A tyrosine on a loop, next in sequence to a tryptophan and a leucine, marks this site on a Lar family restriction alleviation protein. The binder is an antibody Fv. All structures and binding effects are computed rather than measured, and may be mistaken.

Target: MKPMMNDDGLLECPFCGGISAYKDYCHHRSMHNVACGDCGCGTDEWLYEEGAVKSWNTRNGHLYTADDYKQDAVERANGL

Starting design: VH: EVQLVQSGAEVKKPGESLKISCQAFGYTFTDYFIEWIRQMPGQGLEWIGLINPEYSYANYNENFKGQATLSADKSSSTAYLQWSSLKASDTAMYFCARRTYHYDDDYDNKYWGQGTMVTVSS VL: DVVMTQTPLSLPVTPGEPASISCTSGQSRHPPILSFFLHWYLQKPGQSPKLLIYKASNRASGVPDRFSGSGSGTDFTLKISRVEAEDVGVYFCSQDMQLPFTFGQGTKLEIK

Structure prediction before any mutation:
């Protein structure tokens, strides 16, 4: 039962289940986070976007990546 | 070629302040962070903090907040580390290093200044 | 803070023999993604640290293939297959995952 991943490569929210997660950036702090567009749940701030994204995409100690969803994308492109 | 050139060695007494410089060459100064790391004699490396020279916003290691102040001068492509009220335990080699804004597939966090030795003794 | 612990702290080696250095992360409240942010530096006597291995296992440009890095989770290893005299110095692991960035205590490699 892997979580759903949205088109931006971000998992469904662990609190509300929404798929509206997005990457955010504060220019003058130079910090990144990921937040849910539905409930406002988010990661702490990270110097690097890669850290924010990997933090958001880890559930129960397991890191989910776009590669885990490649077959779904191939099936969609082929009309399956 | 990318180069970071630091100011010369300093001998200080306890209670004095420090201001050391790190001048950047060979790249656009405002496109990268400058970070500062110190190394006490015969010991390991301690991260002090980093500054975004475009906005002059700094992130500090909490252990050095209130002692260290980072600044940058865009017109001279120079970053500064200031240290208030030095103690003998602040005797160390102080390094600056260039740090990428983006975490690339190839790792480009490899350009360090030559170091500035600061000796604090009575 | 992510505490990085190296063993051994002192590593005398006979030239031509292998060497192995361990780096282990301490207590953290972040996800198990450290291998993406774990790097090794070599500081030769009188020099600034030089990048040796990045992201746990990738050799930096110009680093001989006798150096290799491995590990995942919290446990990481740097190996030198055959130590040469030029390898003398202090080896540091580092993490740039979470502020403040941290380094291991360093491992002093020397020829016995």
């Amino acid at each position: 039962m892997k979580p759903m991943m949205n088109d931006d490569g971000l998992l469904e929210c662990p609190f509300c289940g929404g798929i509206s997660a997005y990457k955010d950036y504060c220019h003058h702090r130079s910090m990144h986070n990921v937040a849910c567009g539905d409930c406002g749940c988010g990661t702490d701030e990270w110097l690097y976007e890669e850290g924010a994204v990997k933090s958001w995409n880890t559930r129960n100690g397991h890191l989910y990546t776009a590669d885990d969803y490649k077959q779904d994308a191939v099936e969609r492109a082929n009309g399956l | 070629e990318v180069q970071l050139v630091q100011s010369g060695a300093e001998v200080k007494k306890p209670g004095e302040s420090l201001k050391i410089s790190c001048q950047a060459f060979g790249y656009t100064f405002t496109d990268y962070f400058i970070e500062w790391i110190r190394q006490m004699p015969g010991q390991g490396l301690e991260w002090i903090g980093l500054i975004n020279p475009e906005y002059s916003y700094a992130n500090y290691n909490e252990n050095f907040k209130g002692q260290a102040t980072l600044s940058a001068d865009k017109s001279s492509s120079t970053a500064y580390l200031q240290w208030s009220s030095l103690k003998a335990s602040d005797t160390a080699m102080y390094f600056c290093a260039r740090r990428t804004y983006h975490y690339d597939d190839d790792y480009d966090n490899k350009y360090w200044g030559q170091g500035t030795m600061v000796t604090v003794s009575s | 803070d992510v505490v990085m612990t190296q063993t051994p702290l002192s590593l005398p080696v006979t030239p031509g023999e292998p060497a192995s250095i361990s780096c282990t992360s301490g207590q953290s409240r972040h996800p198990p993604i450290l291998s993406f942010f774990l790097h090794w530096y070599l500081q030769k006597p009188g020099q600034s640290p030089k990048l040796l291995i990045y992201k746990a296992s990738n050799r930096a440009s110009g680093v001989p293939d006798r150096f290799s890095g491995s590990g995942s989770g919290t446990d990481f290893t740097l190996k030198i297959s055959r130590v040469e005299a030029e390898d003398v110095g202090v080896y540091f692991c580092s993490q740039d995952m979470q502020l403040p960035f941290t380094f291991g205590q360093g491992t002093k490699l020397e020829i016995k």

Numbering is sequential along each chain. Antibody residues are labelled heavy or light; all others are the target's.

## Trial 1

Light Pro32, which rests on Thr58 and Gly61 from CDR-L1, changes to Leu. Predicted affinity holds about level, and the edit is set aside. Leucine keeps only Gly61, but new contacts from light Arg29 and light His30 may compensate.

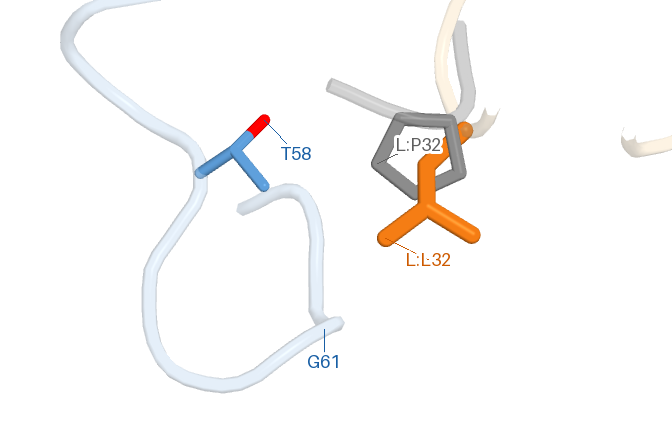
Light Pro32 to Leu near Thr58 and Gly61, with the old side chain gray, the new one orange and target residues blue. The close-ups each come from a single predicted structure, whose polar contacts are dashed; the discussion ignores those that don't recur across predictions.

## Trial 2

Heavy Tyr101 to Phe accompanies light Leu99 to Tyr; the old residues graze Tyr48 and pack against Met31, respectively. The pair is inferior by the score and is dropped. Both contacts persist, while light Phe37 loses Glu50 and heavy Thr100 loses a hydrogen bond to Tyr48. Neither edit can be singled out.

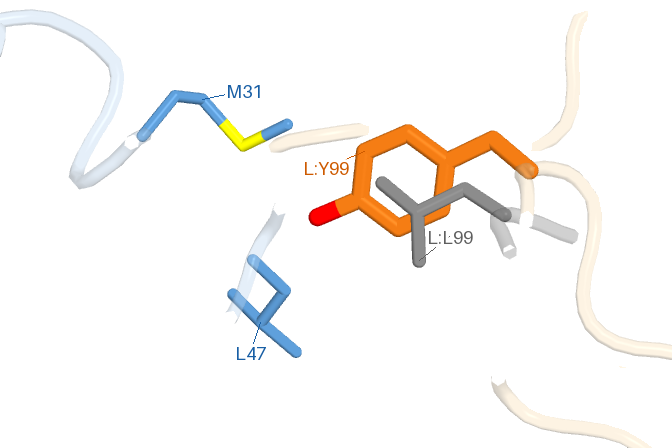
Light Leu99 to Tyr, with Met31 and Leu47.

## Trial 3

Light Phe37, lying against helical Glu50 and Gly51, becomes Ala. Predicted affinity barely moves, so Phe stays. Alanine makes no lasting contact, suggesting that the ring is dispensable or that shifts in nearby packing offset its loss.

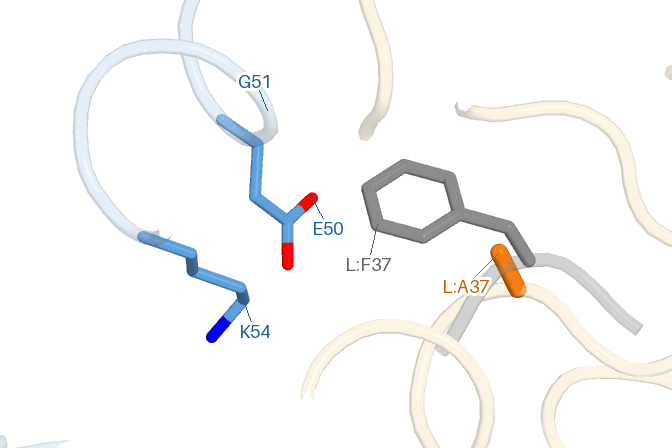
Light Phe37 to Ala, with Glu50, Gly51 and Lys54.

## Trial 4

The edits are heavy Leu50 to Ala, heavy Tyr101 to Trp and light Pro32 to Glu. The old residues respectively cover Leu47, brush Tyr48 and meet Thr58 and Gly61. Predicted affinity falls sharply, and none is kept. The alanine loses Leu47, the tryptophan still only brushes Tyr48, and the glutamate keeps just Thr58. Uncovering hydrophobic Leu47 is a plausible cost, though it is not tested alone.

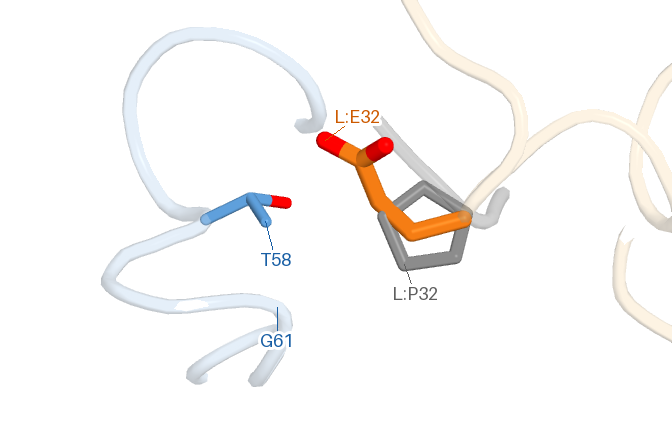
Light Pro32 to Glu, with Thr58 and Gly61.

## Trial 5

In CDR-H2, heavy Tyr55, which scarcely reaches His27, changes to Glu. Predicted affinity increases, and this becomes the working design. Glutamate packs against His27, and its carboxylate probably suits this histidine- and arginine-bearing loop better than a loosely placed ring.

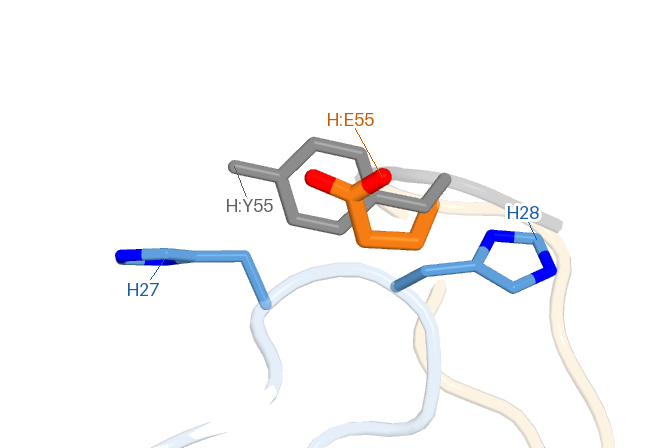
Heavy Tyr55 to Glu, with His27 and His28.

## Trial 6

Heavy Tyr101, in CDR-H3 at the fringe of Leu47 and Tyr48, becomes Lys. The variant is comparable by the score and is not adopted. Lysine only skims Tyr48, so this position seems to contribute little.

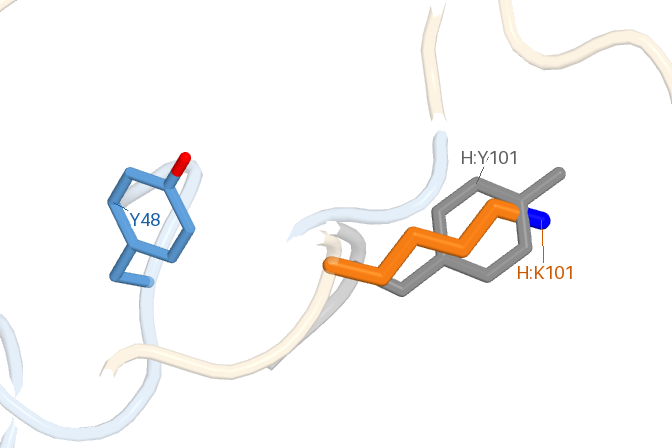
Heavy Tyr101 to Lys, with Tyr48.

## Trial 7

Heavy Phe33 to His is paired with heavy Glu55 back to Tyr. The phenylalanine packs on Ser30 and Leu47, the glutamate on His27. The result is a poorer predicted binder and is discarded. Both replacements make only faint contact. Undoing the earlier gain could explain the drop, although polar histidine may also cover Leu47 less well.

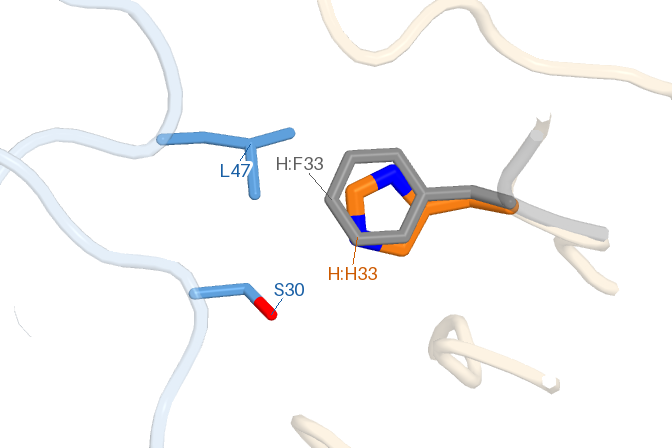
Heavy Phe33 to His, with Ser30 and Leu47.

## Trial 8

This trial combines heavy Phe33 to Gly, heavy Tyr57 to His and light Phe36 to Tyr. In order, the old rings contact Ser30 and Leu47, His28 and Arg29, and Lys54 and Leu63. Predicted affinity decreases steeply, so the working design stands. The histidine hydrogen-bonds to the Arg29 backbone and the new tyrosine keeps both partners, but glycine touches nothing steadily. Lost packing on Leu47 is again a likely, unproven cause.

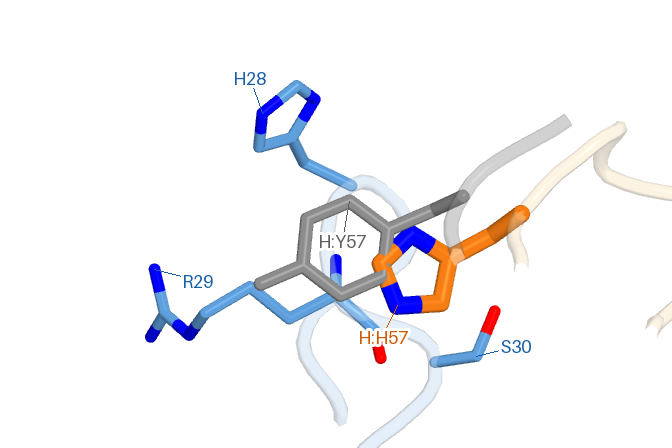
Heavy Tyr57 to His, with His28, Arg29 and Ser30.

## Trial 9

Heavy Tyr103, set against Tyr48 and Glu50, changes to Ile. Predicted affinity is essentially unchanged, and the edit is left behind. Isoleucine retains both partners and adds a backbone hydrogen bond to Glu50, so an aromatic ring appears unnecessary here.

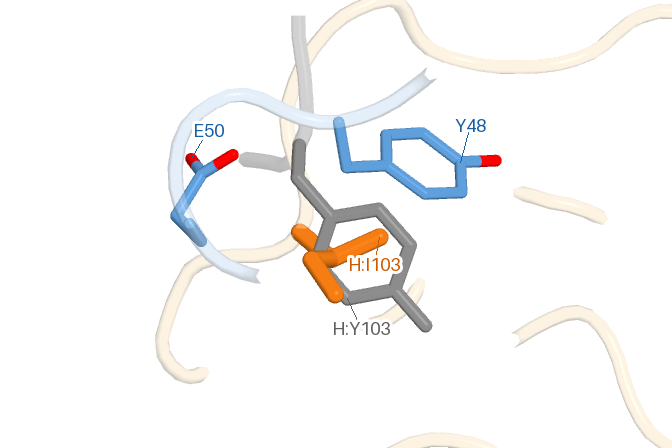
Heavy Tyr103 to Ile, with Tyr48 and Glu50.

## Trial 10

The edits are heavy Tyr57 to Ser, heavy Thr100 to Pro and heavy Tyr103 to Ser. Beforehand, the first lies on His28 and Arg29, the second bonds to Tyr48 through its backbone, and the third packs on Tyr48 and Glu50. Predicted affinity rises, and all three enter the working design. Heavy Ser57 hydrogen-bonds to Ser30 and heavy Ser103 to Glu50, while proline preserves the backbone bond. Small hydroxyl side chains may fit these polar partners, and proline may stiffen CDR-H3, but the credit cannot be divided.

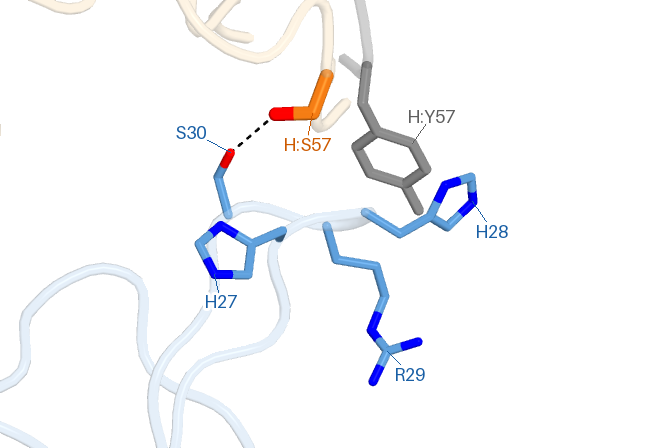
Heavy Tyr57 to Ser, with His27, His28, Arg29 and Ser30.

## Trial 11

Light Pro32 to Leu is tried on the updated design, where proline still meets Thr58 and Gly61. Predicted affinity stays much the same, and proline remains. Leucine trades Thr58 for His62, apparently an even exchange.

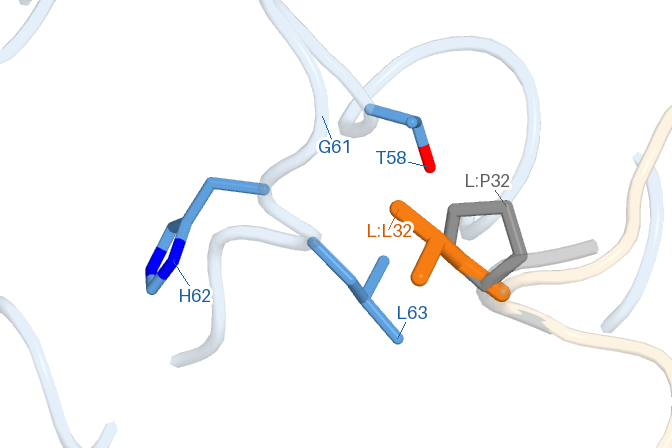
Light Pro32 to Leu, with Thr58, Gly61, His62 and Leu63.

## Trial 12

Heavy Arg99 to Leu comes with heavy Asp104 to Pro and light Arg29 to Pro. Heavy Arg99 packs on and hydrogen-bonds to Tyr48, the aspartate has no stable partner, and light Arg29 grazes Asp44. This set is inferior by the score and is not retained. The new residues make marginal contact at most, and heavy Pro100 and heavy Ser103 also lose their hold on Tyr48. That loosening probably matters, whichever edit causes it.

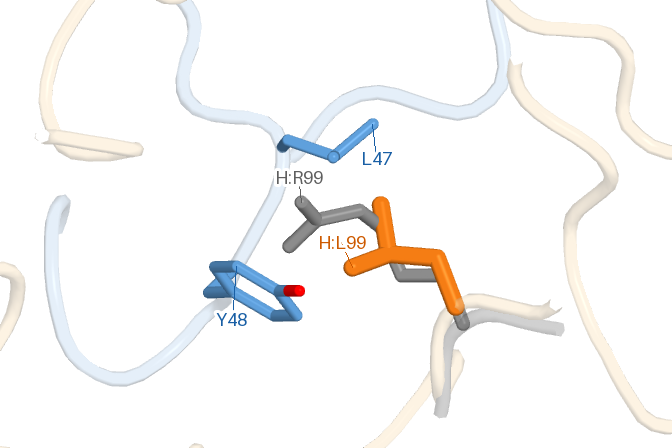
Heavy Arg99 to Leu, with Leu47 and Tyr48.

## Trial 13

Light Phe36, packed against Lys54 and Leu63, becomes Glu. Predicted affinity falls, so Phe is kept. Glutamate forms a salt bridge with Lys54 but gives up Leu63 and sits near the like-charged Glu50. Repulsion and lost hydrophobic contact probably outweigh the bridge.

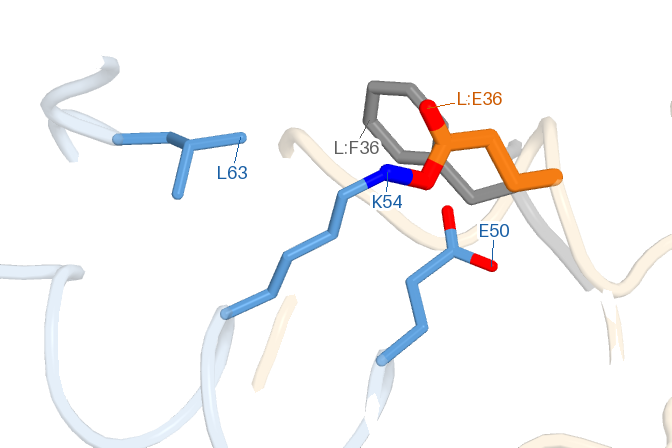
Light Phe36 to Glu, with Glu50, Lys54 and Leu63.

## Trial 14

Light Lys55 to Arg joins light Gln98 to Arg. The lysine, in CDR-L2, forms a salt bridge with Glu50; the glutamine, in CDR-L3, has no consistent contact. Together they give a better predicted binder and are carried forward. Light Arg55 maintains the bridge, while light Arg98 pairs with Asp44, hydrogen-bonds to the Glu45 backbone and lies on Trp46. These new contacts with an acidic loop are the likelier source of the gain, though neither edit is isolated.

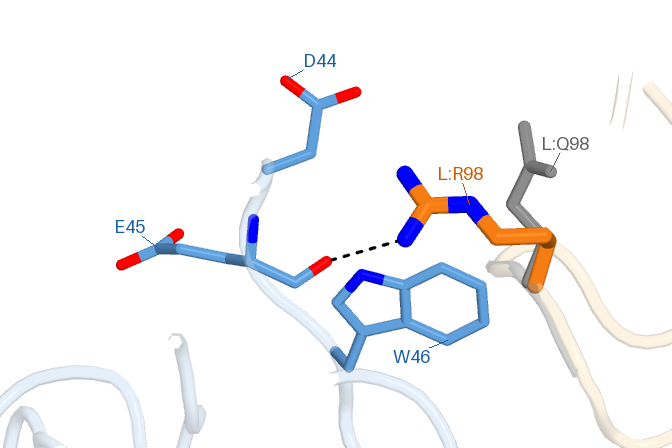
Light Gln98 to Arg, with Asp44, Glu45 and Trp46.

## Trial 15

Light Met97, which packs on Trp46, changes to Tyr. Predicted affinity decreases, and methionine stays. Tyrosine still meets Trp46, but light Ile33 loses that contact and light Arg98 loses its bond to Glu45. The rigid ring may crowd its neighbors.

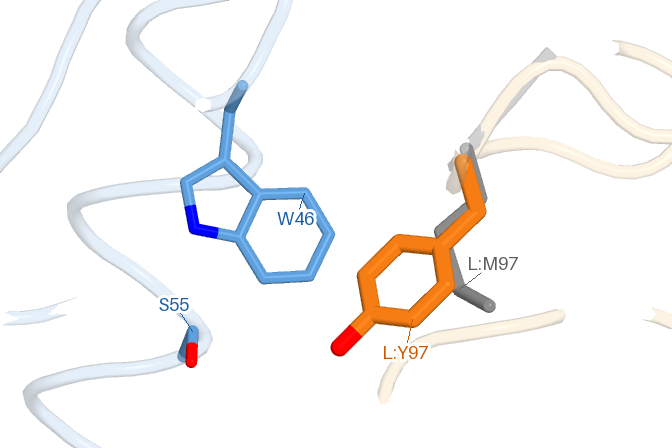
Light Met97 to Tyr, with Trp46 and Ser55.

## What the target wants

The best design comes from trial 14. It carries heavy Glu55, Ser57, Pro100 and Ser103 with light Arg55 and Arg98, and is a far better predicted binder than the start, with a confidently modelled interface.

Final design: VH: EVQLVQSGAEVKKPGESLKISCQAFGYTFTDYFIEWIRQMPGQGLEWIGLINPEESSANYNENFKGQATLSADKSSSTAYLQWSSLKASDTAMYFCARRPYHSDDDYDNKYWGQGTMVTVSS VL: DVVMTQTPLSLPVTPGEPASISCTSGQSRHPPILSFFLHWYLQKPGQSPKLLIYRASNRASGVPDRFSGSGSGTDFTLKISRVEAEDVGVYFCSQDMRLPFTFGQGTKLEIK

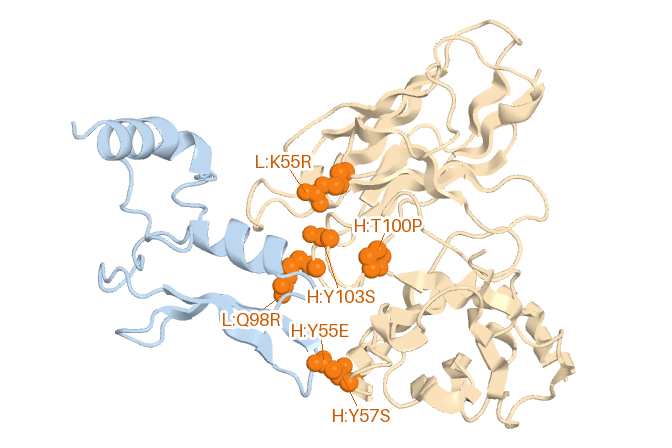
The final complex, with the target pale blue, the binder pale orange and side chains that differ from the start as orange spheres.

The predictions favor hydrophobic cover for Leu47 from heavy Phe33, heavy Leu50 and light Phe101, with heavy Arg99 and the heavy Pro100 backbone holding Tyr48. Light Phe36 suits Lys54 and Leu63, and flexible light Met97 suits Trp46. Around these, they favor polar partners: heavy Glu55 at His27, serines at heavy 57 and 103 for Ser30 and Glu50, and arginines at light 55 and 98 for Glu50 and Asp44. Some of these preferences rest on grouped edits.

Light 32, light 37 and heavy 101 tolerate the single edits tried. The predictions argue against stripping the packing from Leu47, loosening the bonds to Tyr48, placing an acid at light 36 or putting tyrosine at light 97.